# Editing a nanobody against a bacterial DUF1330 protein

The nanobody covers a patch of a bacterial DUF1330 domain-containing protein where lysine-rich helices and a loop meet strands bearing hydrophobic side chains. All structures and changes in binding described here come from computation, not experiment.

Target sequence: MAFEMLIGIEVSDEQGYRQYREAMMPILKSYGGKFGYDFVVSEVLKSQTPEAINRVFTLIFPDEKTKEAFFTDAEYAKVKERHFKPSVSSVTRISEFTS

Starting nanobody: QVQLQESGGGLVQTGGSLRLSCKASGRISSILDFAWSRQAPGKQREFVASIFWKNGDTYYSGSVKGRFTVSRDNAKETVYLQMNDLKPEDSAVYYCAAEDISDYFVTYNNYDYWGRGTQVTVSS

Predicted complex (target, then binder):
């Protein structure tokens, strides 16, 4: 049963965010994770939360335990610090589900 | 349930030095890293420096690299910011912040825990 997360973010530095995606992808793959959908947002018509959203994507993991392992991975933590935190100004957790 | 208390702010002349402290209490074992952020009047809060709690790895913003040093004392549950060669543009309220390991989506704006801040004023 796969575990899937639907996430909205506000990218503030497009080049830095591309660097994040390039660096995190091999780590994600090593846990069996992948992106399901990935959208640039042209306009937010309605949101339950005040944070801006200009990118929306899903992350898929084999199960919730593997998701937790990925997000606590020491090499991922370095990639997040170097590339994600400087390039993303807000995160909105829209939904999580199993399939 | 982590509480953070900053101390060590004050008035200092350009070129001077200050050392800030951040005392942490509560469930420190769940903390991935500590960070220093600052906010000047009318400006957005900005990242200054961070330190991973267990291994001591450090990261710095470009505006402070080479002048500021973040460090930790695990036994005292305290993080420090040594600020050297201070400039008027370093004047701000400095906040200690911390990221809980269970929060996957921390950004520089949204650390899980924040102190109340300590004022640093650099006079010309």
């Amino acid at each position: 049963m796969a575990f899937e997360m639907l996430i909205g973010i506000e990218v503030s530095d497009e080049q830095g965010y591309r660097q994040y995606r390039e660096a995190m992808m091999p780590i994600l793959k090593s846990y069996g994770g992948k992106f399901g959908y990935d959208f640039v947002v042209s306009e937010v018509l309605k949101s339950q939360t005040p944070e801006a959203i200009n990118r929306v994507f899903t992350l898929i993991f084999p199960d919730e335990k593997t998701k937790e392992a990925f997000f606590t991975d020491a090499e991922y933590a370095k990639v997040k610090e170097r590339h994600f935190k400087p390039s993303v100004s807000s995160v909105t957790r829209i939904s999580e589900f199993t399939s | 349930q982590v509480q953070l208390q900053e101390s060590g702010g004050g008035l200092v002349q350009t070129g001077g030095s200050l050392r800030l402290s951040c005392k942490a209490s509560g469930r420190i074992s769940s903390i991935l890293d500590f960070a220093w952020s600052r906010q000047a009047p009318g400006k957005q809060r900005e990242f200054v420096a961070s330190i991973f709690w267990k291994n001591g790895d450090t990261y710095y913003s470009g505006s402070v690299k080479g002048r500021f040093t973040v460090s930790r004392d695990n036994a005292k549950e305290t993080v420090y910011l040594q600020m050297n060669d201070l400039k008027p543009e370093d004047s701000a309220v400095y906040y200690c912040a911390a990221e809980d390991i269970s929060d996957y989506f921390v950004t520089y704006n949204n650390y899980d825990y924040w102190g109340r801040g300590t004022q640093v004023t650099v006079s010309s």

Numbering runs sequentially along each chain, not by an antibody scheme. Each variant is built on, and compared with, the best design so far, initially the starting nanobody.

## Glu99 to Trp and Thr107 to Ser

This pair of CDR3 edits underperforms in silico. Glu99 forms salt bridges with target Lys80 and Lys85, and Thr107 rests against target Val88. Tryptophan removes the charge and serine a methyl group, either of which may matter. The variant has no reliable pose.

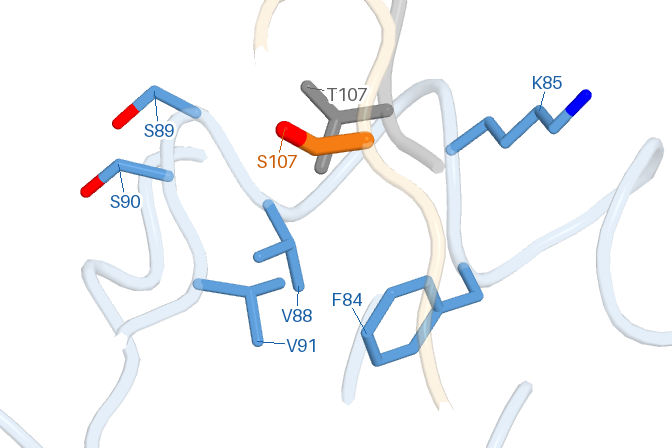
Thr107 to Ser near target Val88 and Ser89, with the old side chain gray, the new one orange and target residues blue. Only one of the repeated predictions is pictured each time, with dashes for its possible hydrogen bonds; a bond that most other predictions lack is treated as absent in the text.

## Leu32 to Gly and Tyr104 to His

Predicted binding is weaker. Leu32 in CDR1 only grazes target Ala77, whereas Tyr104 in CDR3 lies against target Lys67, Glu68 and Phe71 and makes a backbone hydrogen bond to Lys80. Histidine is smaller and more polar, and glycine adds flexibility, but the uncertain pose cannot separate their effects.

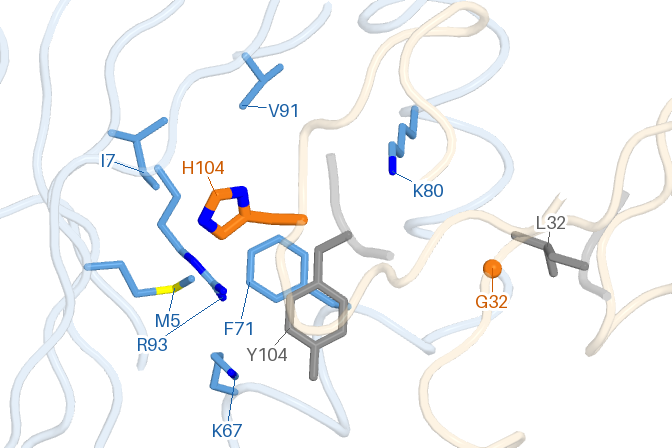
Tyr104 to His and Leu32 to Gly, with target Lys67, Phe71 and Lys80.

## Tyr104 to Trp, Phe105 to Ile and Tyr108 to Phe

The modelled interface deteriorates, leaving no dependable pose. Phe105 sits among target Met5, Ile7, Phe71, Val91 and Arg93, while Tyr108 covers target Lys85 and Pro86. Reshaping three CDR3 aromatics together may spoil the fit.

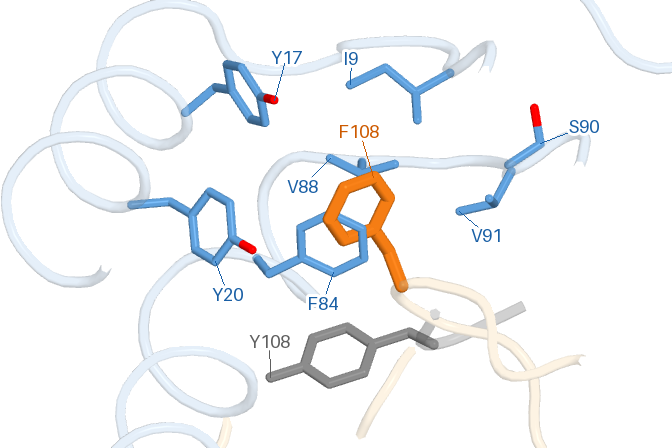
Tyr108 to Phe, overlaid on the earlier pose, with target Phe84, Val88 and Val91.

## Glu99 to Trp and Tyr104 to Phe

The predicted effect is negative. Phenylalanine preserves the ring at 104, but tryptophan cannot replace Glu99's salt bridges. With two edits and no settled pose, the cause stays open.

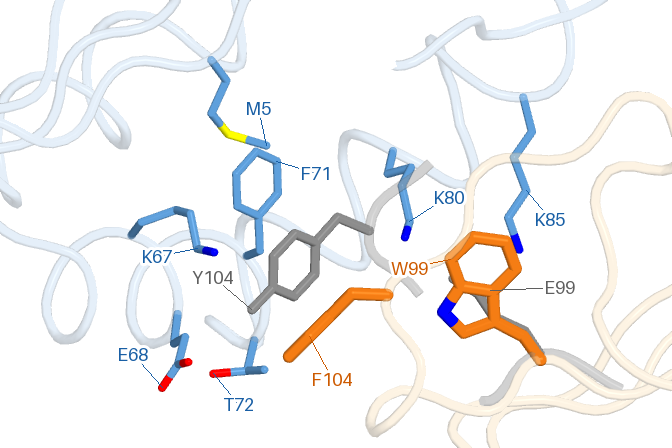
Tyr104 to Phe and Glu99 to Trp, overlaid on the earlier pose, with target Phe71, Lys80 and Lys85.

## Tyr111 to Lys

Predicted binding is reduced, and the complex becomes uncertain. Tyr111 in CDR3 only brushes target Glu81 and Lys85, so its contacts do little to explain this.

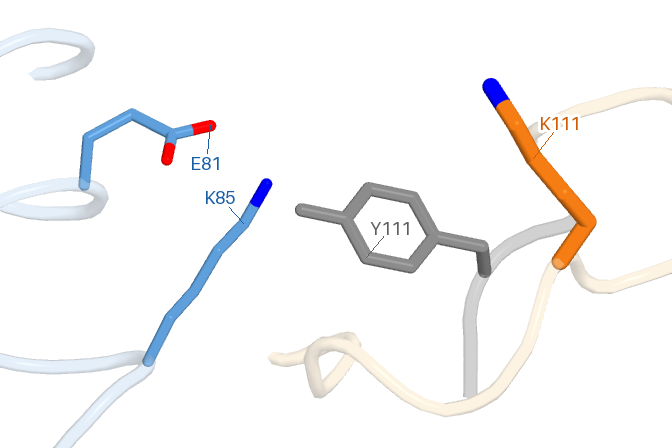
Tyr111 to Lys, with target Glu81 and Lys85.

## Tyr104 to Phe

Alone, this edit underperforms in silico, with no convincing placement. Only a hydroxyl is removed, and tyrosine's hydrogen bond to target Lys80 uses the backbone, so the contacts offer no clear reason.

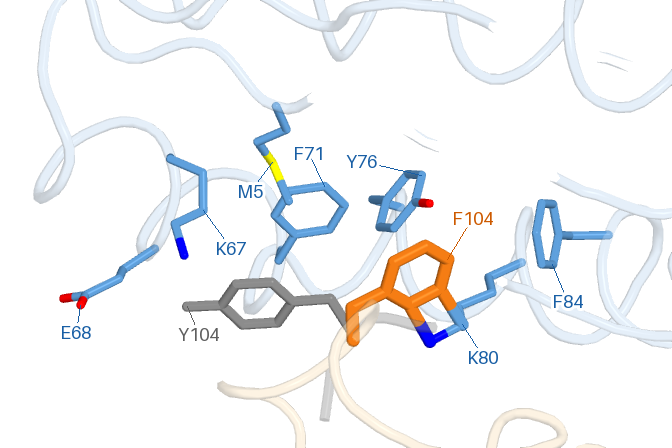
Tyr104 to Phe, with target Lys67, Glu68, Phe71 and Lys80.

## Tyr104 to Phe and Tyr108 to Glu

Predicted binding is again weaker. Glutamate might pair with target Lys85, but it gives up the ring covering Lys85 and Pro86. No trustworthy pose emerges, and Phe104 alone is already unfavorable in this design.

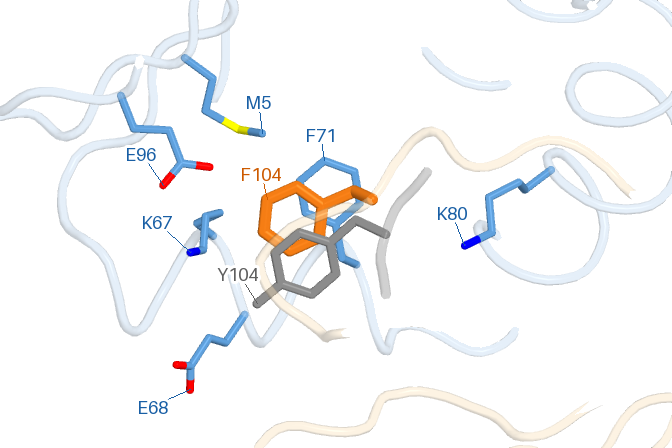
Tyr104 to Phe, with target Glu68, Phe71 and Lys80.

## Tyr108 to Phe

The modelled interface deteriorates. Phenylalanine retains a ring that could lie on target Lys85 and Pro86, yet the binder cannot be placed with confidence. The old packing does not explain why.

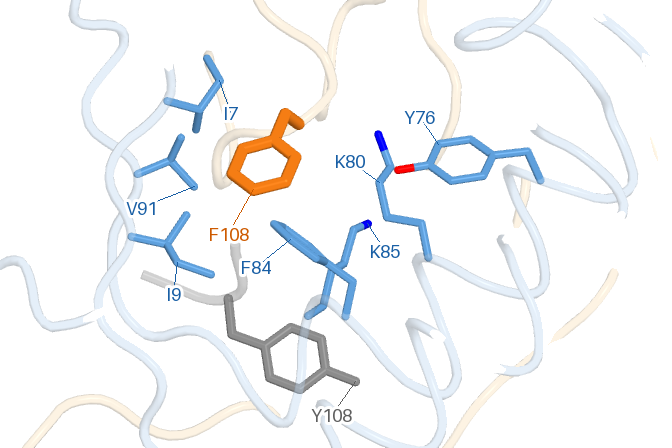
Tyr108 to Phe, overlaid on the earlier pose, with target Lys80, Phe84 and Lys85.

## Tyr111 to Thr

This variant also underperforms in silico and lacks a clear pose. Since both lysine and threonine fare poorly at a position with so little target contact, the tyrosine may help support CDR3 itself.

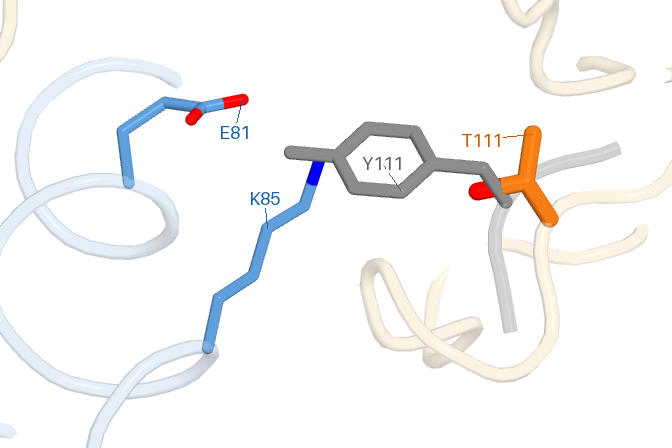
Tyr111 to Thr, with target Glu81 and Lys85.

## Tyr59 to Asn

Predicted binding is stronger, and Asn59 is carried forward. This CDR2 position touches target Glu81 with either side chain. The gain may lie nearby, where binder Asp57 forms a new salt bridge with target Lys78.

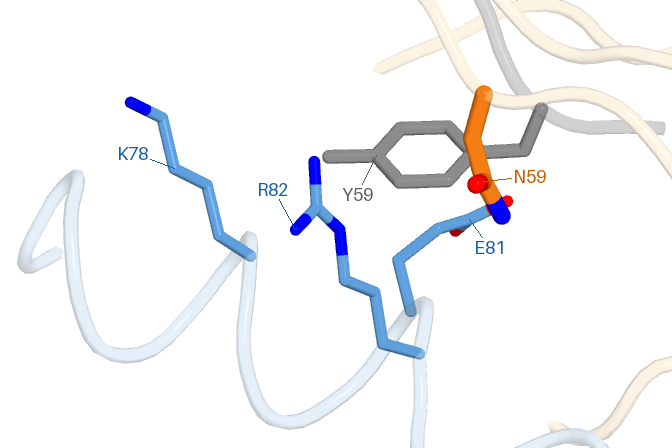
Tyr59 to Asn, with target Lys78, Glu81 and Arg82.

## Tyr108 to Arg

The predicted effect is negative. In the best design so far, Tyr108 hydrogen-bonds to the backbone of target Glu81 besides covering Lys85 and Pro86. Arginine may disturb that arrangement, though the pose is too uncertain to tell.

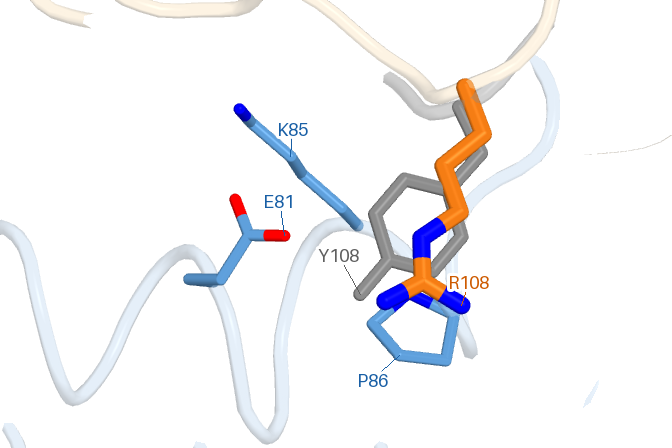
Tyr108 to Arg, with target Glu81, Lys85 and Pro86.

## Asn55 to Asp and Asn59 to Tyr

The modelled interface improves greatly, and both edits are kept. Asn55 in CDR2 has no lasting target contact, but aspartate forms a salt bridge with target Lys78, against which binder Asp57 now also packs. The restored Tyr59 contacts target Glu81 and Arg82.

This design differs from the starting nanobody only by Asp55, which therefore accounts for the predicted gain over the start. Two carboxylates around one lysine probably make a good anchor.

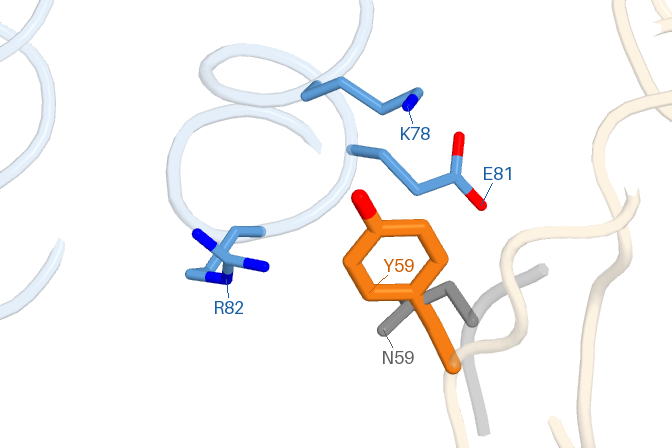
Asn59 to Tyr, with target Lys78, Glu81 and Arg82.

## Asp57 to Gly, Tyr104 to Phe and Tyr108 to Arg

Predicted binding is much weaker. Glycine loses both the packing and the salt bridge with target Lys78. Phe104 stays against target Phe71 but loses the backbone bond to Lys80, Arg108 still covers Lys85 and Pro86, and binder Val106 loses contact with Lys85. Removing Asp57 is a plausible cause, though it is not isolated.

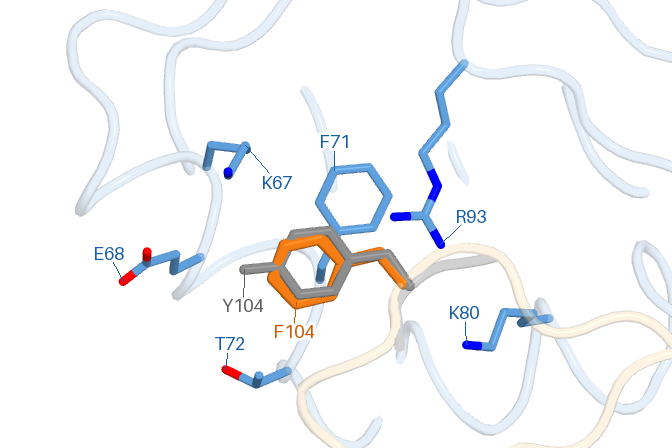
Tyr104 to Phe, with target Lys67, Glu68, Phe71 and Lys80.

## Tyr104 to Phe, with Asp55 present

Predicted binding is essentially unchanged, and the edit is not kept. Phenylalanine preserves the contacts with target Lys67 and Phe71 and the backbone bond to Lys80, and adds Glu68. An edit that is unfavorable in the starting design is tolerated here, perhaps because CDR2 holds the pose more firmly.

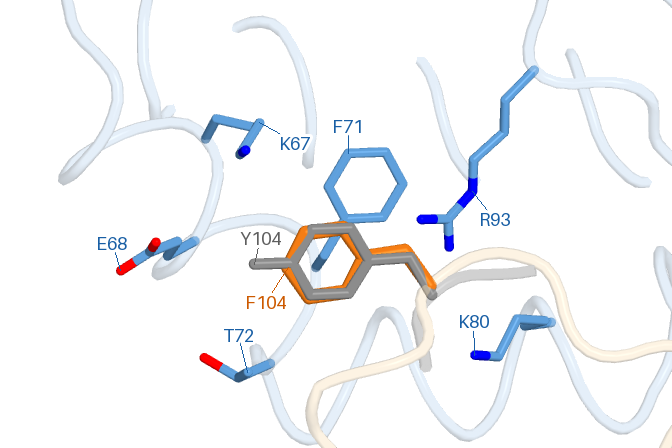
Tyr104 to Phe, with target Lys67, Glu68, Phe71 and Lys80.

## Tyr108 to Arg, with Asp55 present

The predicted effect is about neutral, so tyrosine stays. Arginine's long side chain lies on target Lys85 and Pro86 as the ring does. In this design Tyr108 has no hydrogen bond to Glu81 to lose, which may help explain the tolerance.

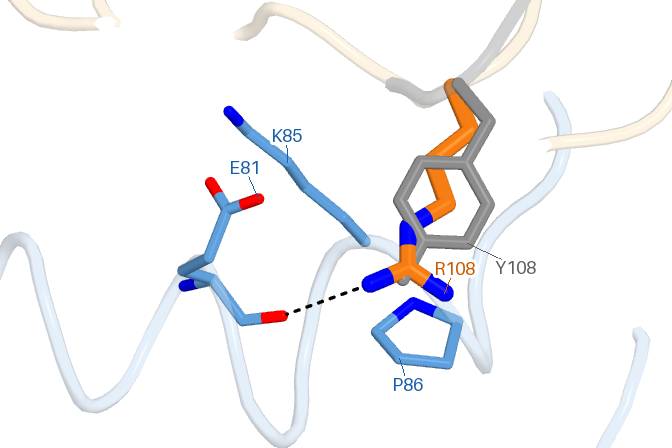
Tyr108 to Arg, with target Glu81, Lys85 and Pro86.

## Glu99 to Leu and Tyr108 to Ser

The modelled interface deteriorates sharply, with no credible pose. Leucine cannot form salt bridges with target Lys80 and Lys85, and serine is probably too short to cover Lys85 and Pro86. Either loss could contribute.

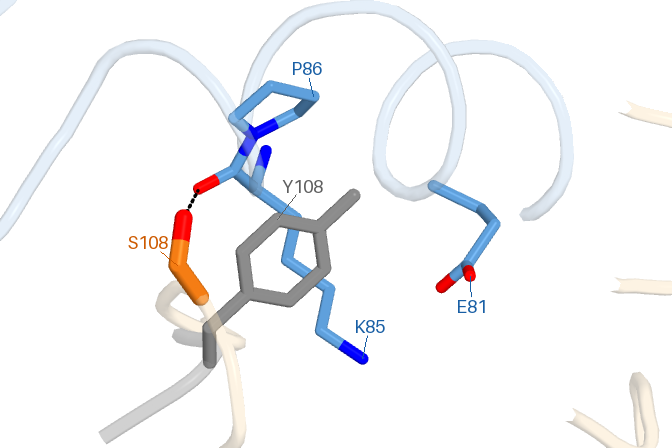
Tyr108 to Ser, with target Glu81, Lys85 and Pro86.

## Tyr104 to Val and Phe105 to Ala

Predicted binding is greatly reduced, and the placement is unreliable. Both rings that meet target Phe71 are gone, and alanine would probably leave the patch around Met5, Ile7 and Val91 unfilled.

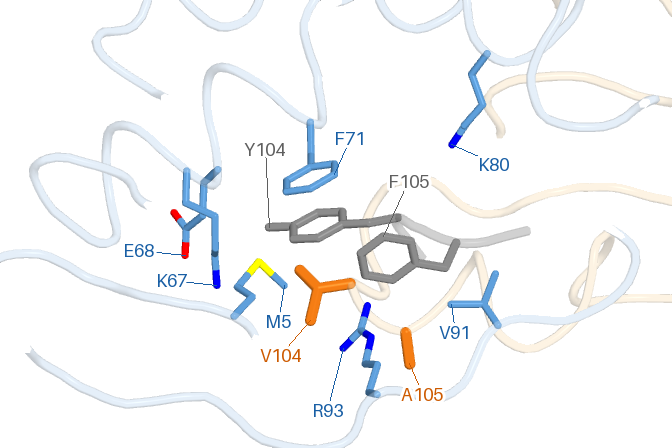
Tyr104 to Val and Phe105 to Ala, overlaid on the earlier pose, with target Met5, Phe71 and Val91.

## Phe105 to Gln and Tyr111 to Leu

This pair underperforms by a wide margin in silico and yields no firm pose. Glutamine brings a polar amide to Phe105's largely hydrophobic site. However, earlier replacements of Tyr111 are also unfavorable, so glutamine may not be solely responsible.

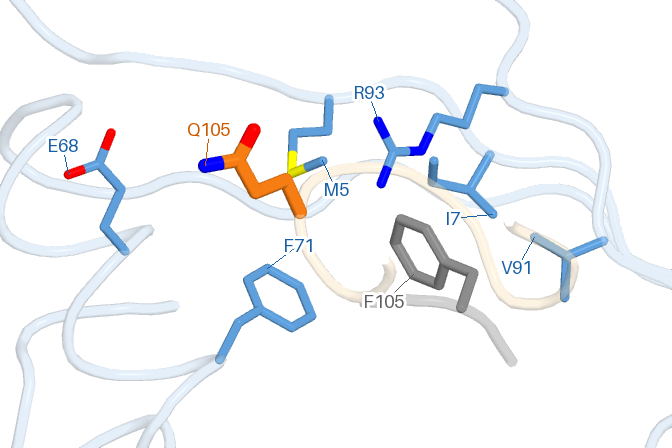
Phe105 to Gln, overlaid on the earlier pose, with target Met5, Ile7, Phe71 and Val91.

## Asp33 to Leu, Tyr104 to Phe and Tyr108 to Arg

This variant outperforms the best design so far in silico, and all three edits are kept. Asp33 in CDR1 forms a salt bridge with target Lys85 but sits close to the like-charged Glu81, while leucine only skims both. Phe104 contacts target Glu68 and Phe71, losing Lys67 but keeping the backbone bond to Lys80. Arg108 covers Lys85 and Pro86, and binder Thr107 leaves target Val88.

Because Phe104 and Arg108 are each roughly neutral alone, relief of repulsion at position 33 is a likely explanation, although Leu33 is never tested by itself.

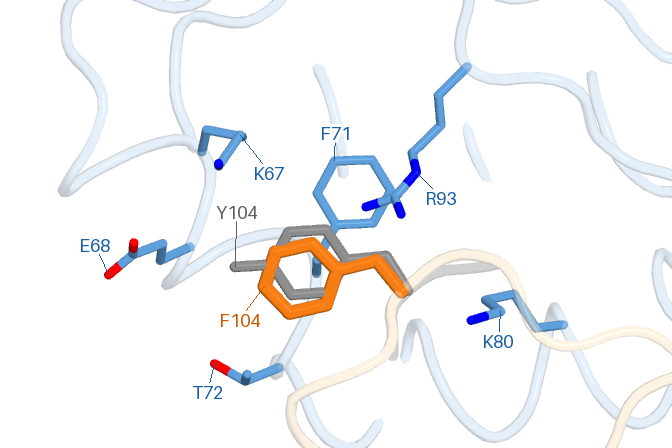
Tyr104 to Phe, with target Glu68, Phe71 and Lys80.

## The resulting design

The best design overall carries Leu33, Asp55, Phe104 and Arg108. Its interface is confidently modelled, and its predicted binding is far stronger than that of the starting nanobody.

Final sequence: QVQLQESGGGLVQTGGSLRLSCKASGRISSILLFAWSRQAPGKQREFVASIFWKDGDTYYSGSVKGRFTVSRDNAKETVYLQMNDLKPEDSAVYYCAAEDISDFFVTRNNYDYWGRGTQVTVSS

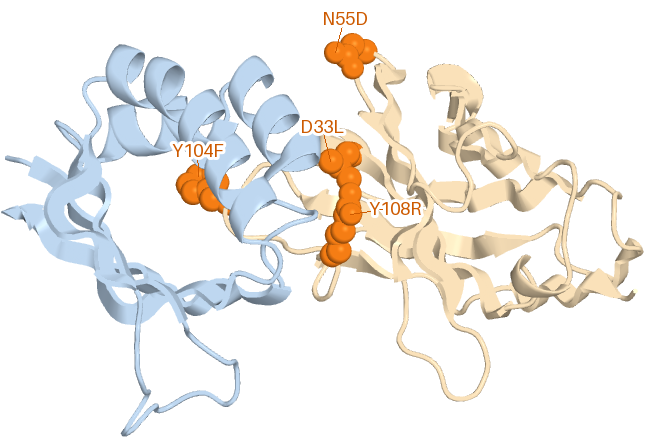
The final complex, with the target pale blue, the binder pale orange and side chains that differ from the start as orange spheres.

## What this target wants from a binder

The predictions favor acidic side chains facing the target's lysines: Asp55 and Asp57 at Lys78, and Glu99 between Lys80 and Lys85. Asp55 has the clearest support. At position 33, near target Glu81, neutral leucine appears preferable to another acid.

They also favor Phe105 on the hydrophobic patch of target Met5, Ile7, Phe71 and Val91, with tyrosine or phenylalanine at 104 and tyrosine or arginine at 108, over target Lys85 and Pro86. Those alternatives are tolerated only in designs carrying Asp55. Binder Ser50 and Phe52 at target Glu81, and Asn109 at the backbone of Ser89, add contacts that remain untested.

The predictions argue against removing the acids at 57 and 99 or shrinking the side chains at 104 and 105, though that evidence comes from combined edits. They also discourage replacing Tyr111, despite its slight contact with the target.